How does a small protein grip a surface where oily side chains lie among charged ones? Covering hydrophobic groups is generally favorable, but a charge stripped of water needs a partner. This largely helical site on holo-[acyl-carrier-protein] synthase from Gammaproteobacteria poses that problem to a 68-residue minibinder.

Target: MPIAGIGTDIVEIDRIRQIYLRHPEKFISRILSESEQRDFAEIDNKAAFLAKRFAAKEAAAKALGTGIGEHAAFVDFSVTHSAEGQPILDIQGRAKALMQQRNLVASHISLSDESALALAFVVFETA

Starting binder: MTIEEVVEEVAKEKGIKNPNLVLIDYDLLIQEGLSLEELEEEIEEVFGDKGSEGYLFALLKAVKAKNQ

This is the structural model for those sequences.
Amino acid sequence: MPIAGIGTDIVEIDRIRQIYLRHPEKFISRILSESEQRDFAEIDNKAAFLAKRFAAKEAAAKALGTGIGEHAAFVDFSVTHSAEGQPILDIQGRAKALMQQRNLVASHISLSDESALALAFVVFETA
Amino acid sequence: MTIEEVVEEVAKEKGIKNPNLVLIDYDLLIQEGLSLEELEEEIEEVFGDKGSEGYLFALLKAVKAKNQ
Repeated sequence: MPIAGIGTDIVEIDRIRQIYLRHPEKFISRILSESEQRDFAEIDNKAAFLAKRFAAKEAAAKALGTGIGEHAAFVDFSVTHSAEGQPILDIQGRAKALMQQRNLVASHISLSDESALALAFVVFETA
Repeated sequence: MTIEEVVEEVAKEKGIKNPNLVLIDYDLLIQEGLSLEELEEEIEEVFGDKGSEGYLFALLKAVKAKNQ
């Protein structure tokens, strides 16, 4: 099945931490889906969690071809995990409509963080 | 010029990656309900000289100039 979209993003965790500390509830509401907010409540390293989610959603939106904006919002995306702990990208709202418009049928995501940085990589497959 | 374009310009000028993060920071700051002048003063008071070198201060200045 052909690859039709690819996106990557990398972000400094400290930039995320600073915004979170200034606007804790509003920032998580802007970035995280409701399900991700429940996951966030149980996480010790909040800044790294947020940074990986930010990078994931930036990468996904780049892979869709638009980036975050009018056609794809951060909350359109959710990162969940399989039973084996692999990240899964779930897409809804305007971003899902765009995915369907482009005939994208599968997504793959990988996340990583190192002390200062979080990285995400997203691939879409077309039919 | 839209706010997104101003954010892009300031982020490029300051060498900042991820301009959407700058936009989010700005949007959340504006939601405090303070005037642009009040926000500019708050950034200077909280961050001192280094705050005025930051992207939020530069962004507020750029927005204020374009609204006049």

Every structure and binding outcome here is computed, and none is measured. Each round makes two replacements in the working design, the best binder so far.

## Round 1: Leu21 and Asp27

In the binder's second helix, Leu21 nestles among the target's Arg15, Ile16, Ile19, Phe27 and Phe54, while Asp27 forms a salt bridge with target Arg30. With isoleucine in place of Leu21 and tryptophan in place of Asp27, is binding tightened or loosened?

Prediction: Greatly loosened, by the look of it. No reliable bound arrangement emerges. Isoleucine's different branching, the lost charge pair or both may be responsible. We keep the starting design.

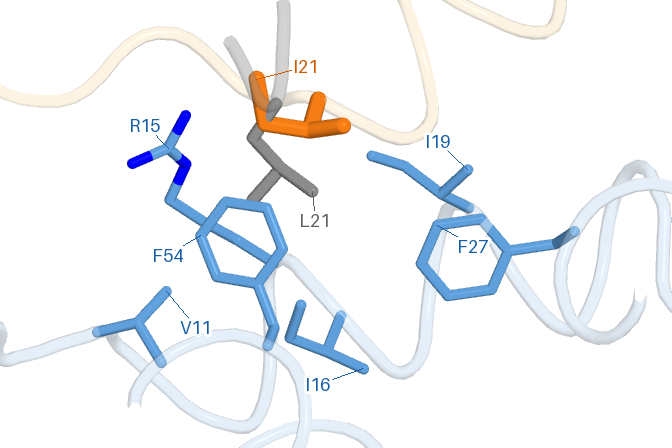
Isoleucine (orange) in place of Leu21 (gray), overlaid on the earlier pose, with target residues including Ile19, Phe27 and Phe54 in blue. The close-ups each come from a single predicted structure, whose polar contacts are dashed; the discussion ignores those that don't recur across predictions.

## Round 2: Ile16 and Asn18

The binder's own Ile16 makes no lasting target contact, while its loop neighbor Asn18 hydrogen-bonds to target Asp9 and touches Val11 and Phe54. Is threonine in place of Ile16, with isoleucine in place of Asn18, expected to enhance or reduce affinity?

Prediction: Expected to reduce it. Neither new residue settles against the target, and binder Lys17 loses its backbone hydrogen bond to target Arg15. The loop seems to lose its footing, and the pair is dropped.

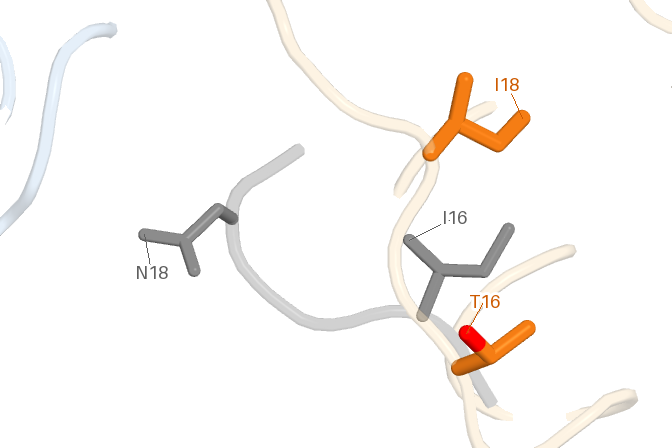
Threonine in place of binder Ile16 and isoleucine in place of Asn18, with the earlier binder overlaid on the new pose.

## Round 3: Leu21 and Leu28

Binder Leu21 occupies the hydrophobic patch, and Leu28 rests against target His23, Lys26 and Phe27. Would tyrosine in place of each hurt how the binder sticks?

Prediction: Yes, it is predicted to hurt badly. The binder cannot be placed with confidence, perhaps because the larger, hydroxyl-bearing rings fit poorly. Both leucines stay.

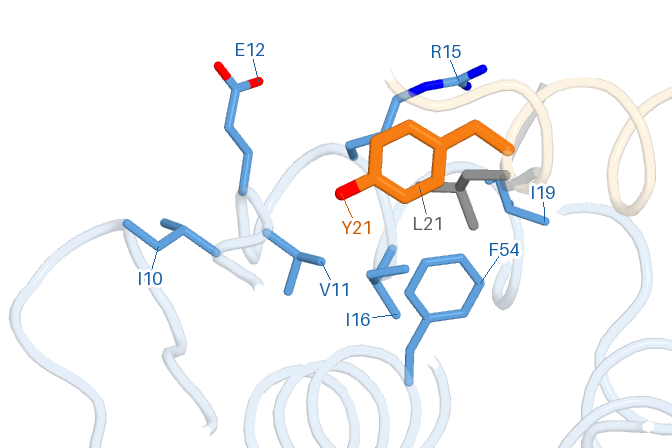
Tyrosine in place of Leu21, near target Arg15, Ile16, Ile19 and Phe54.

## Round 4: Asn18 and Leu28

Binder Asn18 bonds to target Asp9, and Leu28 covers part of target Phe27. Does tyrosine in place of Asn18, with threonine in place of Leu28, weaken or strengthen binding?

Prediction: It weakens sharply, leaving no trustworthy contacts to inspect. Threonine offers less hydrophobic surface and tyrosine may crowd the loop, but their effects cannot be separated. Neither is kept.

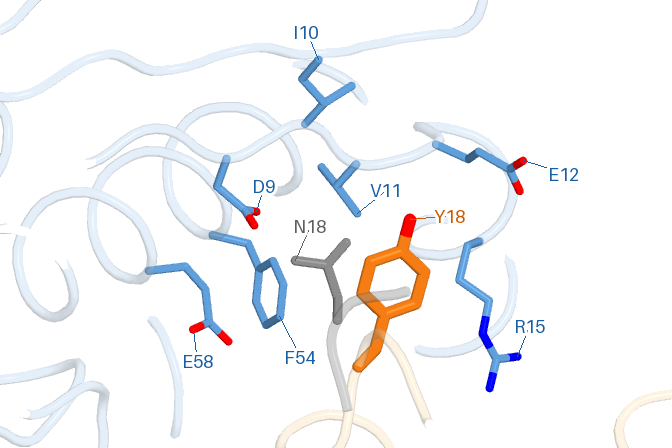
Tyrosine in place of Asn18, near target Asp9, Val11 and Phe54.

## Round 5: Asn18 and Ile24

Binder Asn18 lies against target Val11 and Phe54, while Ile24 meets target Phe27, Arg30 and Phe74. With methionine in place of Asn18 and valine in place of Ile24, is binding tightened or loosened?

Prediction: Much loosened, it appears, and the bound geometry is uncertain. Valine is one carbon smaller and may underfill the space beside the aromatic rings. The working design stands.

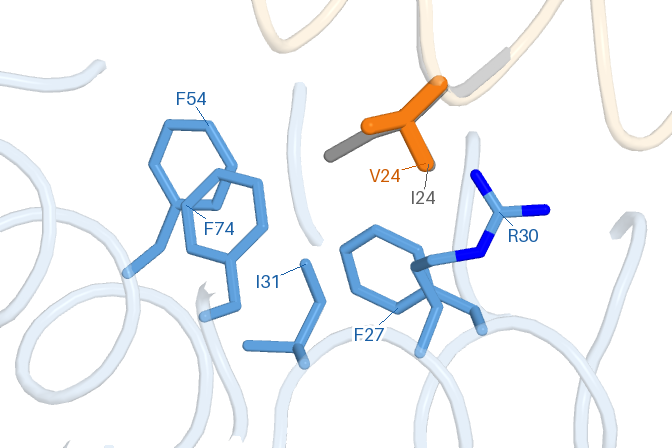
Valine in place of Ile24, near target Phe27, Arg30 and Phe74.

## Round 6: Ile24 and Asp25

Binder Ile24 touches two target phenylalanines, while Asp25 touches target Ile19 and pairs with Arg22. Is aspartate in place of Ile24, with leucine in place of Asp25, expected to enhance or reduce affinity?

Prediction: Expected to reduce it severely. No convincing complex emerges. Pressing a carboxylate against hydrophobic rings is a plausible cost, though a salt bridge also goes. We discard the pair.

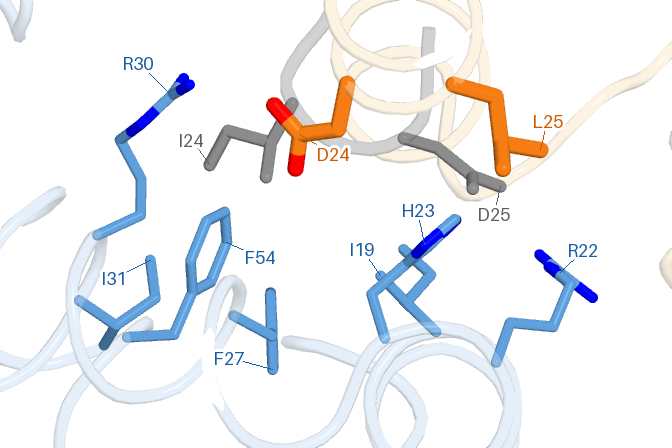
Aspartate in place of Ile24 and leucine in place of Asp25, overlaid on the earlier pose near target Ile19, Arg22 and Phe27.

## Round 7: Asn18 and Leu21

Binder Asn18 and Leu21 both touch target Phe54. Would aspartate in place of Asn18, with tryptophan in place of Leu21, hurt the binder's hold?

Prediction: Yes, it should hurt a great deal. The binder's position becomes unclear. Aspartate may repel target Asp9, and tryptophan may be too bulky for leucine's seat. Neither carries forward.

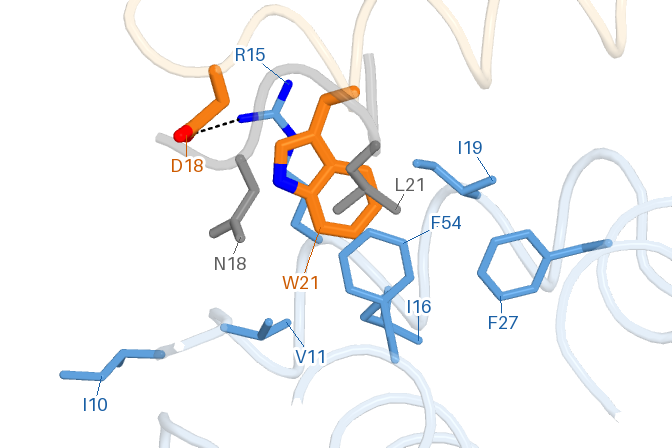
Aspartate in place of Asn18 and tryptophan in place of Leu21, near target Val11, Phe27 and Phe54.

## Round 8: Lys17 and Leu28

Binder Lys17 bonds through its backbone to target Arg15, and Leu28 leans on target His23, Lys26 and Phe27. Does glutamine in place of Lys17, with glutamate in place of Leu28, weaken or strengthen binding?

Prediction: It weakens, with no dependable picture of the interface. Glutamate could in principle pair with target Lys26, but perhaps that cannot repay the loss of leucine's packing. The working design is unchanged.

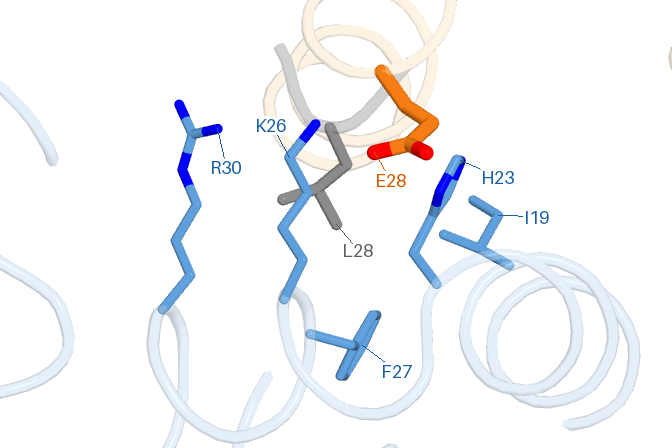
Glutamate in place of Leu28, near target His23, Lys26 and Phe27.

## Round 9: Leu21 and Leu29

Binder Leu21 sits against target Phe27 and Phe54, whereas Leu29 only grazes target His23. With phenylalanine in place of Leu21 and isoleucine in place of Leu29, is binding tightened or loosened?

Prediction: Markedly loosened, it seems. Without a credible complex we can only infer a cause, and the central position 21 is the likelier one. Both replacements are dropped.

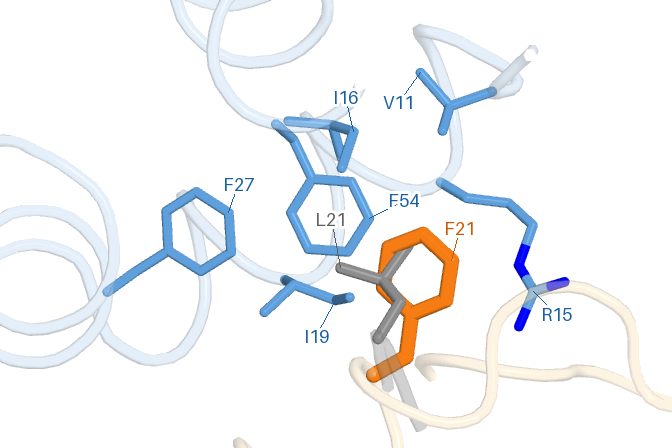
Phenylalanine in place of Leu21, near target Ile19, Phe27 and Phe54.

## Round 10: Leu21 and Asp27

Binder Leu21 covers the hydrophobic patch, and Asp27 pairs with target Arg30. Is serine in place of Leu21, with alanine in place of Asp27, expected to enhance or reduce affinity?

Prediction: Expected to reduce it greatly. The binder finds no clear seat, plausibly because these small side chains give up both packing and a salt bridge. We keep neither.

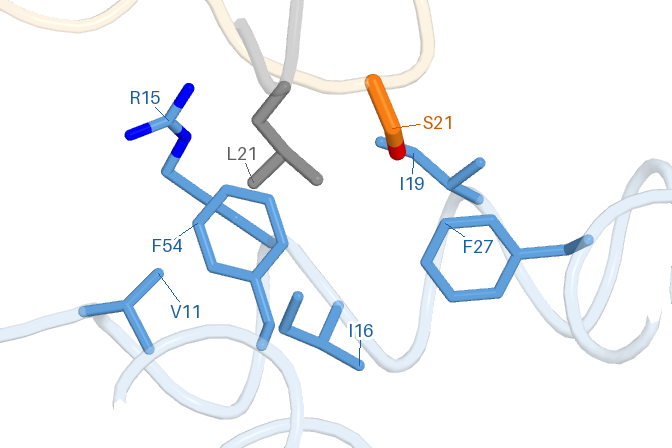
Serine in place of Leu21, overlaid on the earlier pose near target Ile16, Ile19 and Phe54.

## Round 11: Leu21 and Gln31

Binder Leu21 contacts target Ile16 and Ile19, among others, while Gln31 merely brushes target Lys26 and Arg30. Would phenylalanine in place of Leu21, with arginine in place of Gln31, hurt binding?

Prediction: Yes, it is predicted to hurt severely, and the interface is unresolved. Phenylalanine now fares poorly with two different companions, suggesting a shape mismatch, although arginine may also meet charge repulsion. The pair is set aside.

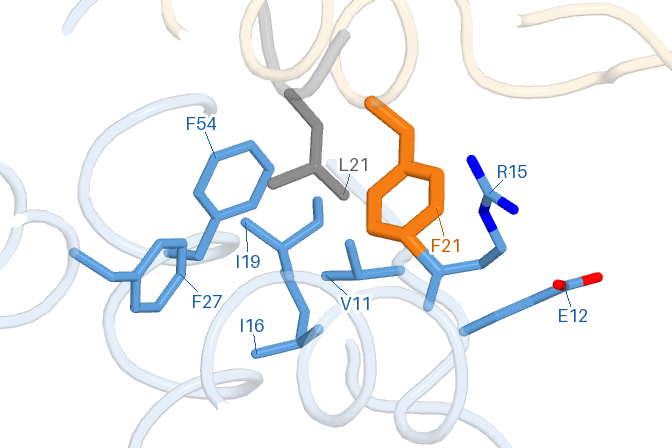
Phenylalanine in place of Leu21, near target Arg15, Ile16 and Phe27.

## Round 12: Asn20 and Asp27

Binder Asn20 hydrogen-bonds to target Glu58, and Asp27 bridges to target Arg30. Does arginine in place of Asn20, with asparagine in place of Asp27, weaken or strengthen binding?

Prediction: It weakens. The new Arg20 forms a salt bridge with target Glu58, touches Ile68 and Phe74, and bonds to the Ile68 backbone. Target Arg15 gains binder Tyr55 but loses its bond to Lys17. Meanwhile, neither Asn27 nor Ile24 of the binder holds target Arg30. The losses apparently outweigh the attractive new contacts, so the working design stays.

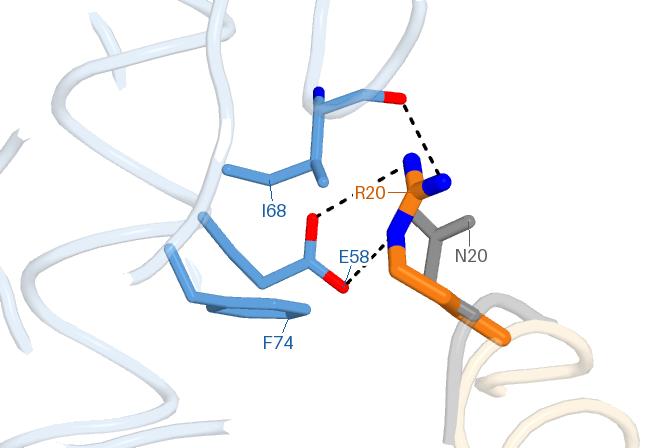
Arginine in place of Asn20, near target Glu58, Ile68 and Phe74.

## Round 13: Ile24 and Gln31

Binder Ile24 fits against target Phe27, Arg30 and Phe74, while Gln31 skims the site's edge. With leucine in place of Ile24 and tyrosine in place of Gln31, is binding tightened or loosened?

Prediction: Greatly loosened, by all appearances, with no reliable placement. Leucine is isoleucine's isomer, so branching may matter here, though tyrosine could share the blame. Neither is retained.

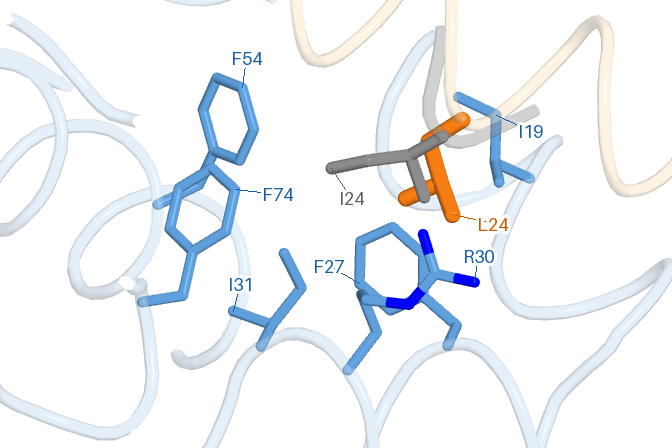
Leucine in place of Ile24, near target Phe27, Arg30 and Phe74.

## Round 14: Asn18 and Asp27

Binder Asn18 and Asp27 make polar links to target Asp9 and Arg30, respectively. Is phenylalanine in place of Asn18, with glutamine in place of Asp27, expected to enhance or reduce affinity?

Prediction: Expected to reduce it. The new contacts are too uncertain to read, but giving up a hydrogen bond and a charge pair is a plausible cause. The starting design remains.

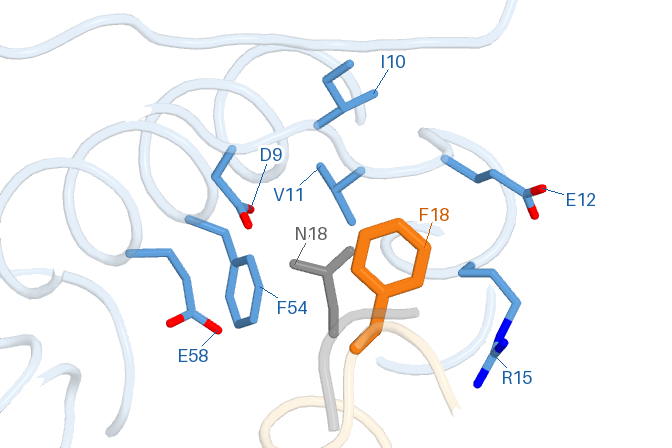
Phenylalanine in place of Asn18, near target Asp9, Val11 and Phe54.

## Round 15: Glu32 and Leu56

Binder Glu32 scarcely reaches target His23, and Leu56, in the binder's fourth helix, has no persistent target contact. Would lysine in place of Glu32, with arginine in place of Leu56, hurt how the binder sticks?

Prediction: No, it should actually help. Lys32 still only grazes target His23, and Arg56 finds no steady target partner. Elsewhere, binder Val46 meets target Arg22 and binder Tyr55 meets target Arg15, which loses its bond to Lys17. The new residues' own contacts do not explain the gain, so the effect may be indirect. Both enter the working design.

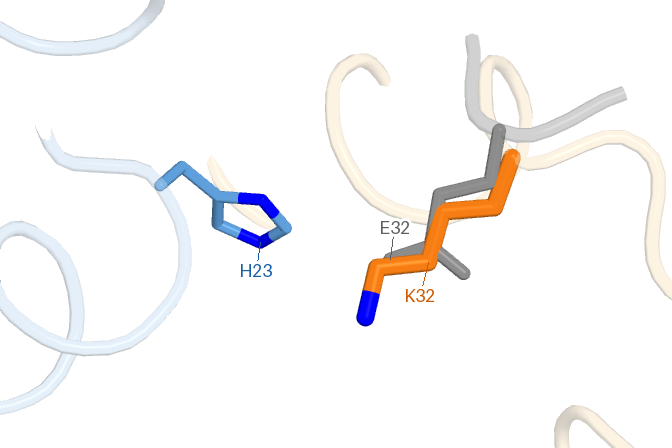
Lysine in place of Glu32, near target His23.

## Round 16: Asn18 and Asp25

Binder Asn18 now bonds to target Asp9 and the Ile10 backbone while touching Val11 and Phe54. Binder Asp25 touches target Ile19 and pairs with Arg22. Does methionine in place of Asn18, with leucine in place of Asp25, weaken or strengthen binding?

Prediction: It strengthens. Met18 lies along target Val11, Glu12 and Arg15, and Leu25 gives target Ile19 a hydrophobic partner. Binder Glu42 engages target Arg22 and His23, perhaps compensating for the lost salt bridge. Binder Leu28 releases target His23, and binder Gln31 loses a hydrogen bond to target Lys26.

Both replacements are kept. Their poor showing in rounds 5 and 6 may therefore reflect the accompanying Ile24 replacements, although the working design has also changed.

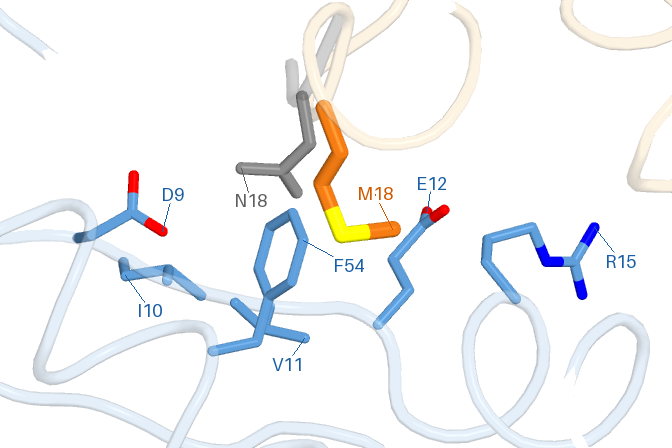
Methionine in place of Asn18, near target Val11, Glu12 and Arg15.

## Round 17: Leu21 and Glu42

Binder Leu21 still fills the hydrophobic patch, and Glu42 reaches from the third helix to target Arg22 and His23. With valine in place of Leu21 and aspartate in place of Glu42, is binding tightened or loosened?

Prediction: Much loosened, by the look of it. No well-defined complex emerges. Each side chain keeps its character but loses a carbon, and may fall short of its partners. Neither is adopted.

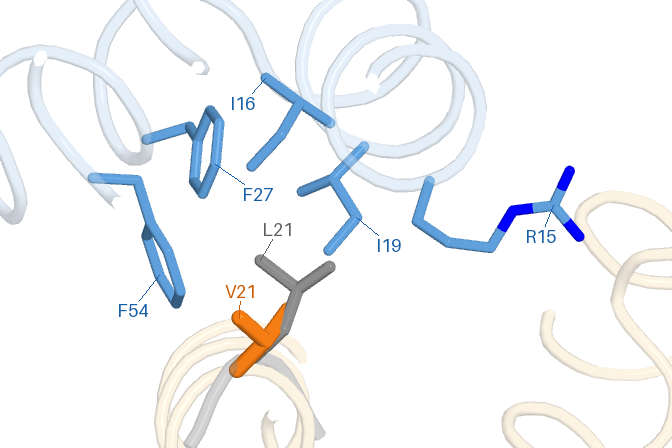
Valine in place of Leu21, overlaid on the earlier pose near target Ile19, Phe27 and Phe54.

## What the target asks of a binder

The best design comes from round 16 and carries Met18, Leu25, Lys32 and Arg56. It is predicted to bind far better than the start, with a confidently modelled interface.

Final binder: MTIEEVVEEVAKEKGIKMPNLVLILYDLLIQKGLSLEELEEEIEEVFGDKGSEGYRFALLKAVKAKNQ

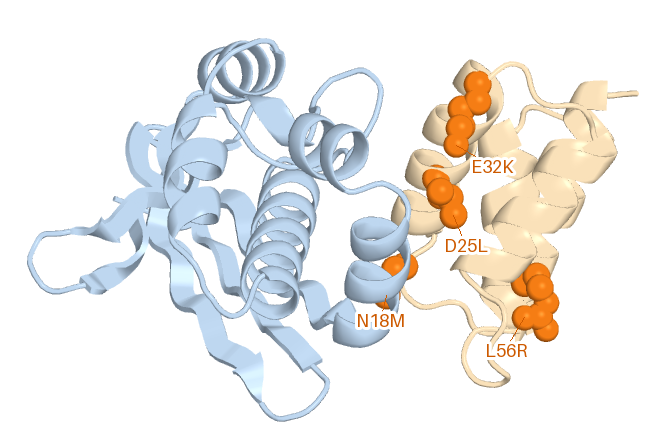
The final complex, with the target pale blue, the binder pale orange and side chains that differ from the start as orange spheres.

The predictions favor a closely fitted aliphatic center on the binder: Leu21 against target Ile16, Ile19, Phe27 and Phe54, and Ile24 against target Phe27 and Phe74. Binder Leu25, Leu28 and the flexible Met18 extend that surface.

Around it, they favor complementary polar groups, with binder Asn20 facing target Glu58, Asp27 facing target Arg30, Glu42 and Glu45 facing target Arg22, and Asp49 facing target Arg15. Binder Val46, Phe47 and Tyr55 add packing along the target helix running from Arg15 to Arg22.

They disfavor enlarging, shrinking or rebranching binder Leu21, shortening, rebranching or charging Ile24, making position 28 polar, and removing the charge at 27. Because every replacement comes with a companion, these preferences are inferred from recurring patterns. The best-supported approach preserves the shape of the hydrophobic center and keeps acidic partners beside the target's arginines.